The target is an intracellular protease of the PfpI family from Alcaligenaceae, possibly a single domain of it.

Target sequence: MLYYSFTYNEEEMMNQSSKKVEVLLLPGFQELEFWYPVLRLREAGVGVSVVGRDDTQTVFSRLGYPVVAEQAGDGGAGDLLIVPGVVGEPDADTRERALSSIRAAHARGALIAASGSSVALLAEAGMDTAKTITAASVDDMPAFMQTVLARTC

Starting minibinder: RREGSEVLAFVRKLLRYVRERRGDPEVAAHREEFLRVALNFVIVYLRDDLGIDDEAEARRVFEEILREV

This is the structural model for those sequences.
Amino acid sequence: MLYYSFTYNEEEMMNQSSKKVEVLLLPGFQELEFWYPVLRLREAGVGVSVVGRDDTQTVFSRLGYPVVAEQAGDGGAGDLLIVPGVVGEPDADTRERALSSIRAAHARGALIAASGSSVALLAEAGMDTAKTITAASVDDMPAFMQTVLARTC
Amino acid sequence: RREGSEVLAFVRKLLRYVRERRGDPEVAAHREEFLRVALNFVIVYLRDDLGIDDEAEARRVFEEILREV
Repeated sequence: MLYYSFTYNEEEMMNQSSKKVEVLLLPGFQELEFWYPVLRLREAGVGVSVVGRDDTQTVFSRLGYPVVAEQAGDGGAGDLLIVPGVVGEPDADTRERALSSIRAAHARGALIAASGSSVALLAEAGMDTAKTITAASVDDMPAFMQTVLARTC
Repeated sequence: RREGSEVLAFVRKLLRYVRERRGDPEVAAHREEFLRVALNFVIVYLRDDLGIDDEAEARRVFEEILREV
């Protein structure tokens, strides 16, 4: 059986772009903290998907910009989960959603990156600091994404 | 180059949204903050992707986009 001739090329192609990043879509998201990672990862050729509770419902940013998630899920499928900040105090459902996603990703051994208001959720979820990347505000997003890209390329 | 960048294309979409929804009281009430966020997006993009660490240049790019939409 010459299995190497069939499977090698397909596995090689998939393995060359194997890192997957998920960006969590939360009501009230901060526009730069959400969109900058998505666009930077796509320009770098890194697989990224926008994951929300529901891929049929419109979610609005703090300033009213509409987004529909690309996939419904808990954020537990990628090698890295990015949790953008939410402006103001998120309601209990939004907080619970973010915490659940962080815990699912952590249980899988994924790296967690959080910014803005979502940084506090890492401590609440009991995260090991060696497994986290953080940005306190939009001003930190360049360094934040440099670290994320270094871990996914 | 400005053309071909997904980041700048998104900034154009963002600014167009603000213009098209200018009659919406919620959008109007936050217009200045929305513009500041969009400008910061251009600043971060030019610095990180193009190596242009020059806020005056970023403002010129932003103003050009704003005039186009």

All structures and effects on binding described here are computed predictions, and none has been measured.

The first step is F34Y, in the binder's second helix, where F34 rests against the target's loop residue L63. If this substitution is introduced, the predicted verdict for binding is impairment, and the starting design remains the current lead. The variant has no reliable pose, so its contacts cannot be read. The added hydroxyl may be hard to accommodate in a greasy site.

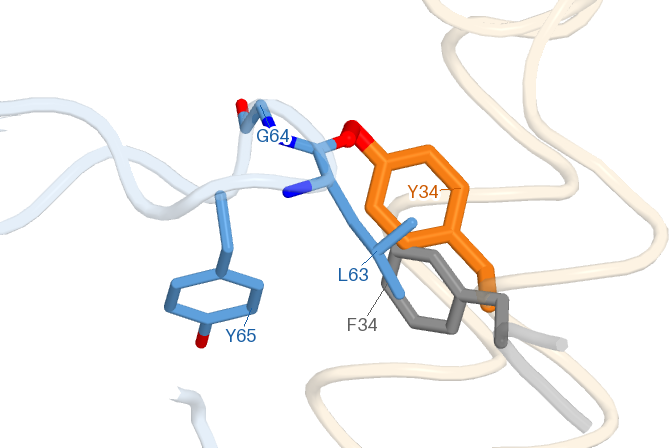
F34Y beside the target's L63, G64 and Y65, with the old side chain in gray, the new one in orange and target residues in blue. The close-ups each come from a single predicted structure, whose polar contacts are dashed; only those that persist from model to model count as bonds in the text.

Further along that helix, V44F replaces a valine that touches the target's Y36 and P142. Predicted binding improves greatly, and this variant becomes the current lead. F44 keeps those partners and also reaches the target's L32 and V138. Elsewhere, the binder's E6 gains contact with target R42, and its N40 with target L32. The ring probably fills a hydrophobic patch that valine is too short to span.

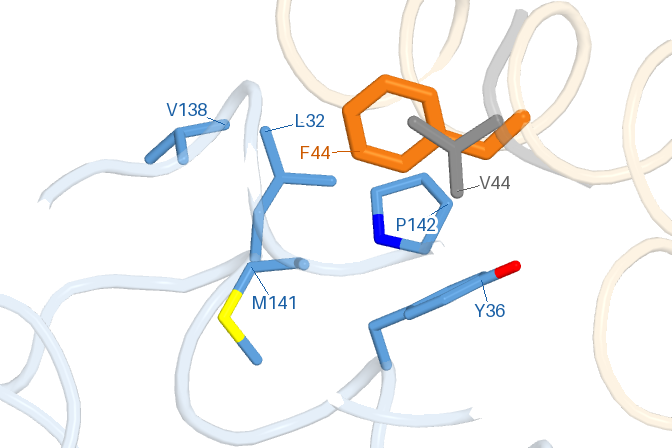
V44F with the target's L32, Y36, V138, M141 and P142.

H30R changes a second-helix histidine that lies against the target's L63. Provided the arginine is present, the binder's hold is expected to tighten, so H30R joins V44F in the current lead. R30 still leans on L63, and the binder's distant D48 gains a hydrogen bond to target Q146. The local contacts do not explain the gain, though a flexible chain may settle against the loop more easily than a ring.

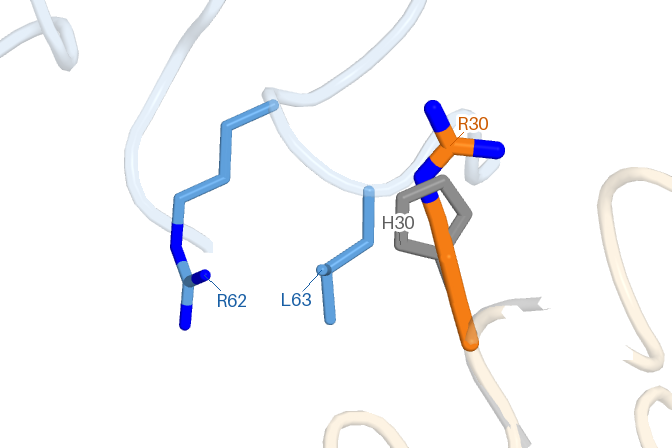
H30R with the target's R62 and L63.

F44V restores valine where the binder's phenylalanine spans the target's L32, Y36, V138 and P142. It would seem from the prediction that this leaves affinity far lower than the current lead's. V44 loses L32 and V138, and the binder's F41 trades target L39 for E31. A new hydrogen bond from R30 to the backbone of target L63 does not compensate, which supports the idea that the ring's reach matters.

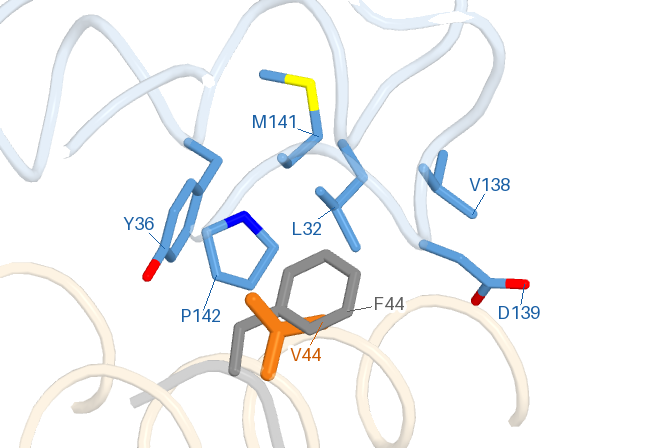
F44V with the target's L32, Y36, V138, D139, M141 and P142.

F44L puts leucine on the same hydrophobic patch. The predicted result is a regression from the current lead, though a smaller one than with valine. L44 touches only the target's Y36 and P142, while the binder's V37 picks up target L32. Greasiness alone appears insufficient, since leucine lacks the long, flat surface that extends to V138.

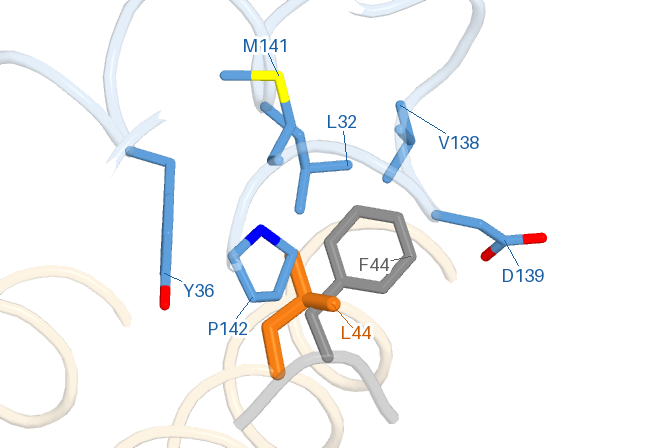
F44L with the target's L32, Y36, V138, D139, M141 and P142.

In the binder's first helix, E6L replaces a glutamate lying along the target's L39, R42 and E43. By the model's reckoning, the variant binds about as well as the current lead, which is retained. L6 gives up L39, keeps R42 and E43, and forms a backbone hydrogen bond to E43, which the binder's S5 now also bonds. The binder's F41 loses target L39, and its D48 loses target Q146. The charge at position 6 seems dispensable when the side chain can still pack.

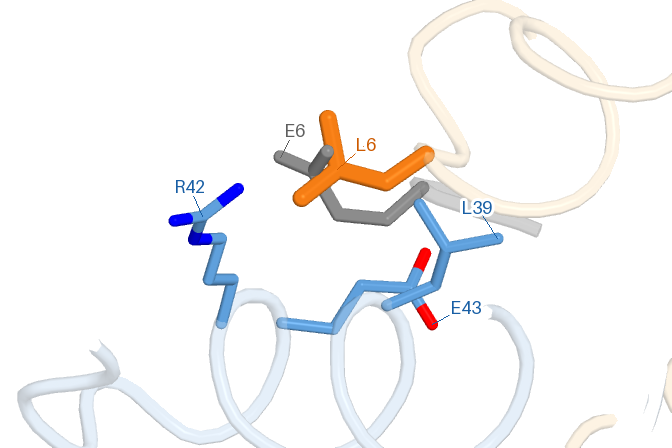
E6L with the target's L39, R42 and E43.

F34Y comes up again, now in the current lead, where the binder's F34 touches the target's Y65 as well as L63. With tyrosine introduced, the predicted verdict is severe impairment. The pose shifts, and Y34 lies against target P66 in place of its old partners. The binder's Y17 loses P66, and its E6 loses target L39 and R42. The likely reading is that the original site has no room or bonding partner for the hydroxyl.

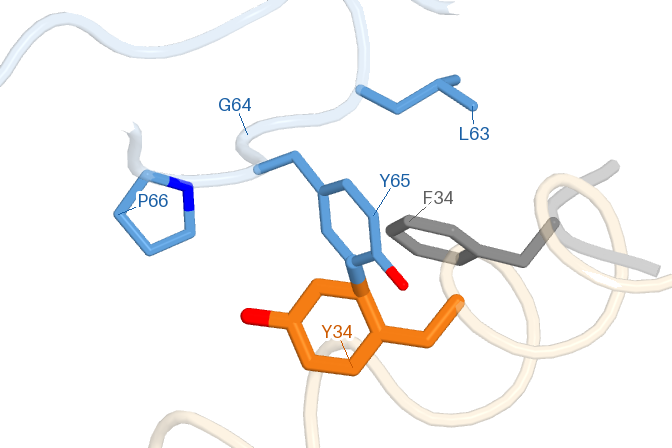
F34Y with the target's L63, G64, Y65 and P66.

R30Y places an aromatic ring where the binder's arginine leans on the target's L63. Computed binding deteriorates sharply against the current lead. Y30 still touches L63, so the contacts do not account for the drop. Given the earlier result with histidine, rigid rings may simply sit poorly beside this loop.

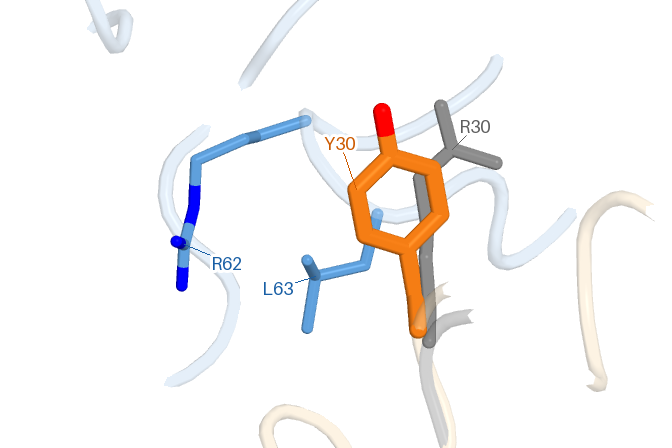
R30Y with the target's R62 and L63.

E33D shortens a second-helix glutamate that forms a salt bridge with the target's R62 and touches L63. With aspartate present, the binder's grip is predicted to hold, and the current lead stays. D33 keeps L63 but loses the salt bridge, and the one between binder D49 and target R40 also disappears. These charge pairs probably contribute little, as is common where water competes for them.

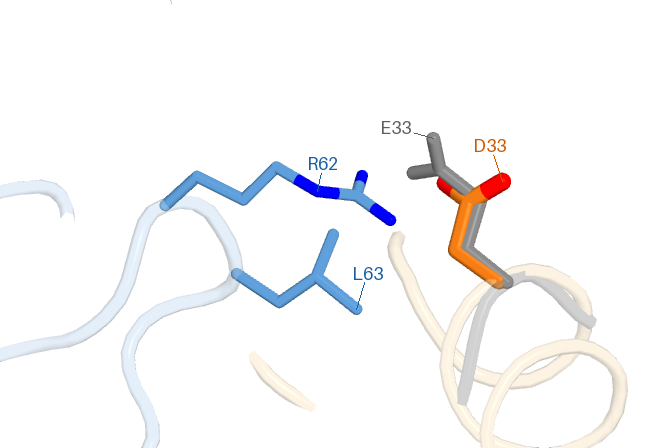
E33D with the target's R62 and L63.

E6D makes the same shortening in the first helix, where the binder's E6 runs along the target's L39, R42 and E43. The modelled affinity would seem to end up far lower. D6 loses L39 and R42 and touches only E43, bonding to it through the backbone but bringing like charges close together. Since leucine is tolerated, the likely problem is a short acid that both misses R42 and is repelled by E43.

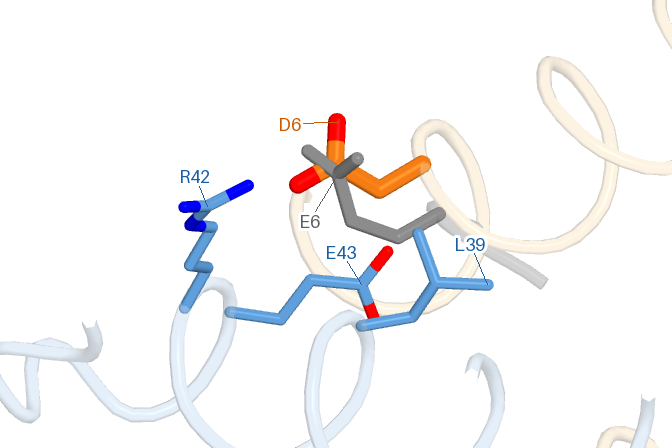
E6D with the target's L39, R42 and E43.

V37A trims a second-helix valine that only grazes the target's E31, L32, R62 and L63. The prediction is a large regression from the current lead. A37 just brushes L32, while the binder's F34 loses target Y65, its E6 loses R42 and its D48 loses Q146. Valine may serve as a filler that supports neighbouring side chains, which would make it more important than its light contacts suggest.

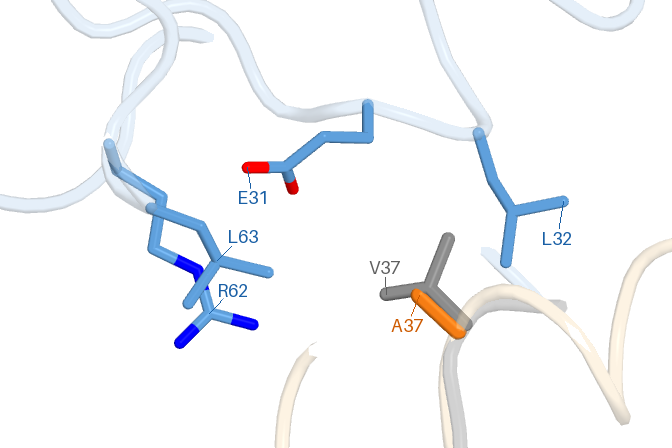
V37A with the target's E31, L32, R62 and L63.

F34L removes the binder ring that lies against the target's L63 and Y65. The model rates this variant a much weaker binder than the current lead. L34 retains L63 but no longer reaches Y65. Taken with the tyrosine results, this suggests that the site wants an aromatic ring with no polar tip.

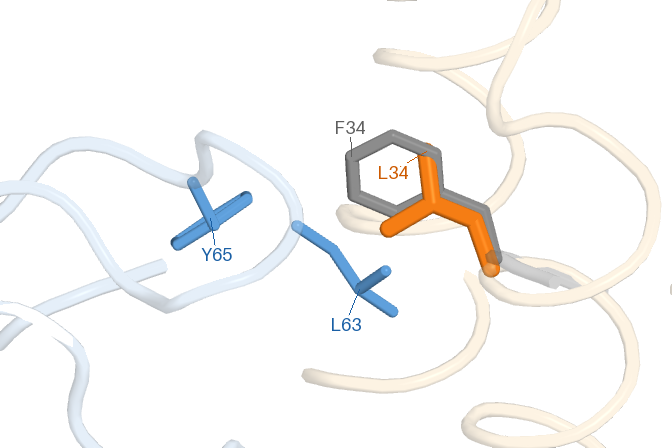
F34L with the target's L63 and Y65.

F10L makes the same exchange in the first helix, where the binder's F10 bridges the target's W35, L39 and Y65. If leucine goes in, the computed verdict is again heavy impairment. L10 keeps W35 and L39 but loses Y65, and other contacts slip, including that of binder F41 with target L39. Phenylalanine is probably needed to cover the distance between the target's helix and the strand carrying Y65.

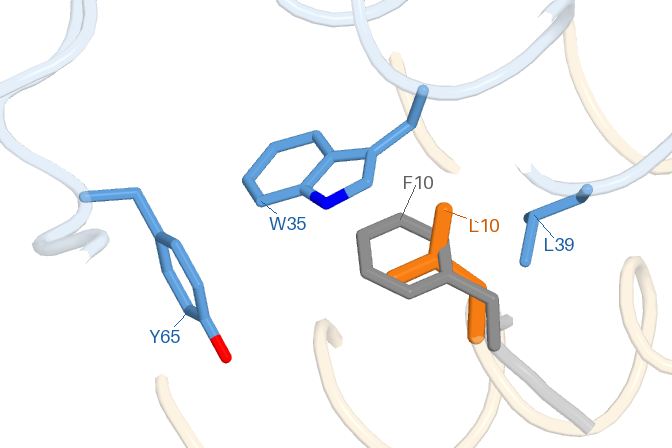
F10L with the target's W35, L39 and Y65.

V7W enlarges a first-helix valine that touches the target's Y36. Predicted binding falls far below that of the current lead. W7 keeps Y36 and adds the target's L39, R40 and E43, with a hydrogen bond to E43. However, the binder's E6 loses target L39 and R42, and its F44 loses V138. The bulky indole seems to win its contacts by displacing more useful packing.

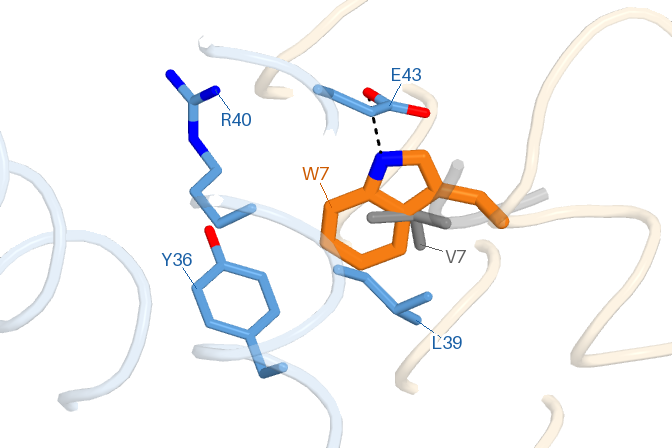
V7W with the target's Y36, L39, R40 and E43.

D48Y replaces a second-helix aspartate that hydrogen-bonds to the target's Y36 and Q146, forms a salt bridge with R40 and touches P142. With tyrosine there, the binder's hold is expected to stay about the same, and the current lead is kept. Y48 retains only the contact with P142. Either the polar network adds little once the cost of shedding water is paid, or the ring's packing offsets its loss.

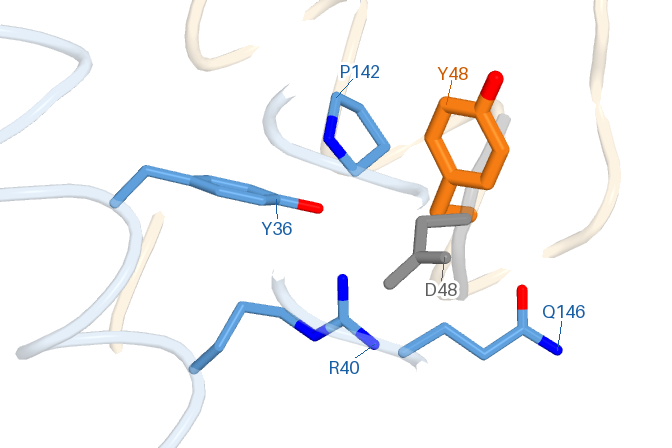
D48Y with the target's Y36, R40, P142 and Q146.

F44H puts a smaller, polar ring on the patch formed by the target's L32, Y36, V138 and P142. This appears to leave predicted affinity lower than the current lead's. The pose shifts, with H44 touching the target's D139 and P142. The binder's E6 loses target L39, R42 and E43, while its K13 bonds to target Y65 and its L14 meets E31 and L32. A ring alone is apparently not enough, and the patch seems to need both size and nonpolar character.

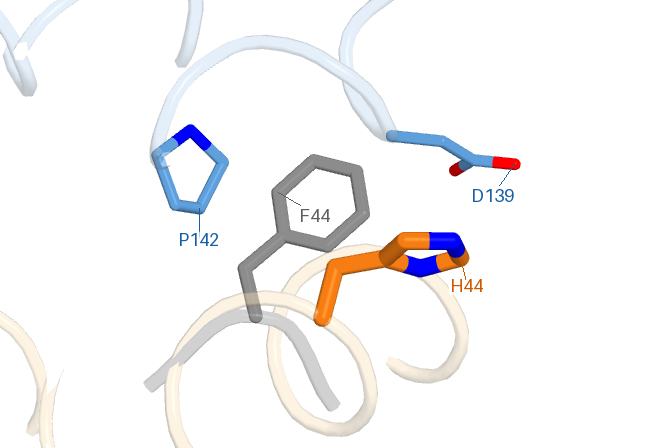
F44H with the target's D139 and P142, the old binder laid onto the new pose.

R30Q removes the charge from the binder side chain resting on the target's L63. The computed result is essentially no change, and arginine is carried forward. Q30 keeps L63, although binder D48 loses its bond to target Q146 and binder D49 its salt bridge with target R40. Arginine and glutamine both fare better than histidine or tyrosine, so a flexible chain probably matters more here than positive charge.

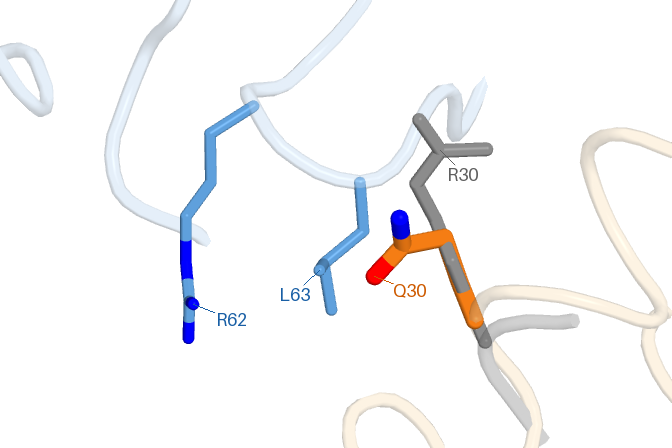
R30Q with the target's R62 and L63.

L14A shrinks a first-helix leucine that sits against the target's Y65. By the model's reckoning, this variant is a far weaker binder than the current lead. A14 still touches Y65 and gains a backbone hydrogen bond to it, but the binder's F10 loses Y65 and its E6 loses target L39 and R42. New contacts from binder V37 and F44 do not make up the difference. Leucine's bulk probably keeps the first helix properly seated around Y65.

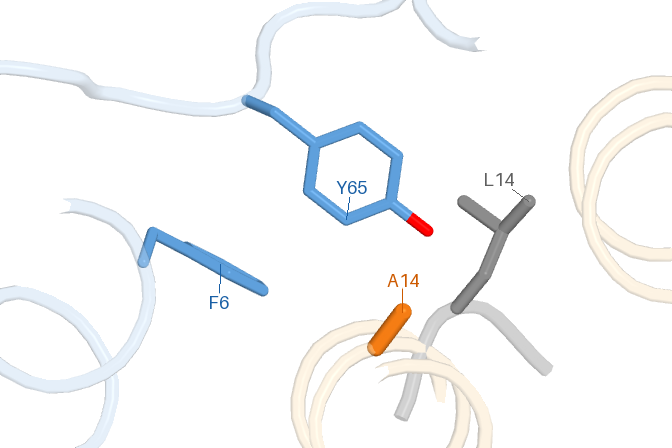
L14A with the target's F6 and Y65.

The best design overall carries V44F and H30R. It is predicted to bind far better than the starting design, and its interface is modelled with confidence.

Final minibinder: RREGSEVLAFVRKLLRYVRERRGDPEVAARREEFLRVALNFVIFYLRDDLGIDDEAEARRVFEEILREV

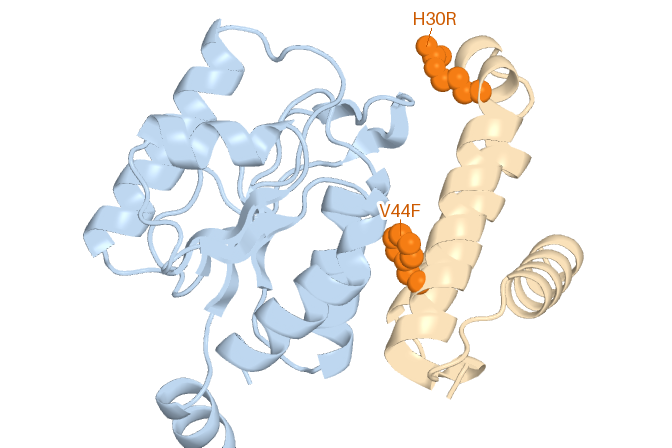
The final complex, with the target in pale blue, the binder in pale orange and the side chains that differ from the start as orange spheres.

The predictions favor a binder that covers this target's hydrophobic surface with closely fitted side chains. Phenylalanine is preferred at binder position 44 for the target's L32, Y36, V138 and P142, at position 10 for W35, L39 and Y65, and at position 34 for L63 and Y65. Leucine falls short at each. The binder's F41 and Y17 also lie in the interface, but they were never varied.

Around these rings, the predictions favor keeping the binder's L14 and V37 as supports and a modest side chain such as valine at position 7. Position 30 suits a flexible arginine or glutamine beside target L63, and position 6 suits glutamate or leucine, long enough to reach target R42. The salt bridges made by the binder's E33, D48 and D49 look more negotiable.

The changes to avoid, on these predictions, are smaller or more polar replacements for the phenylalanines at 10, 34 and 44, alanine at 14 or 37, tryptophan at 7, a ring at 30, and a short acid at 6 beside the target's E43.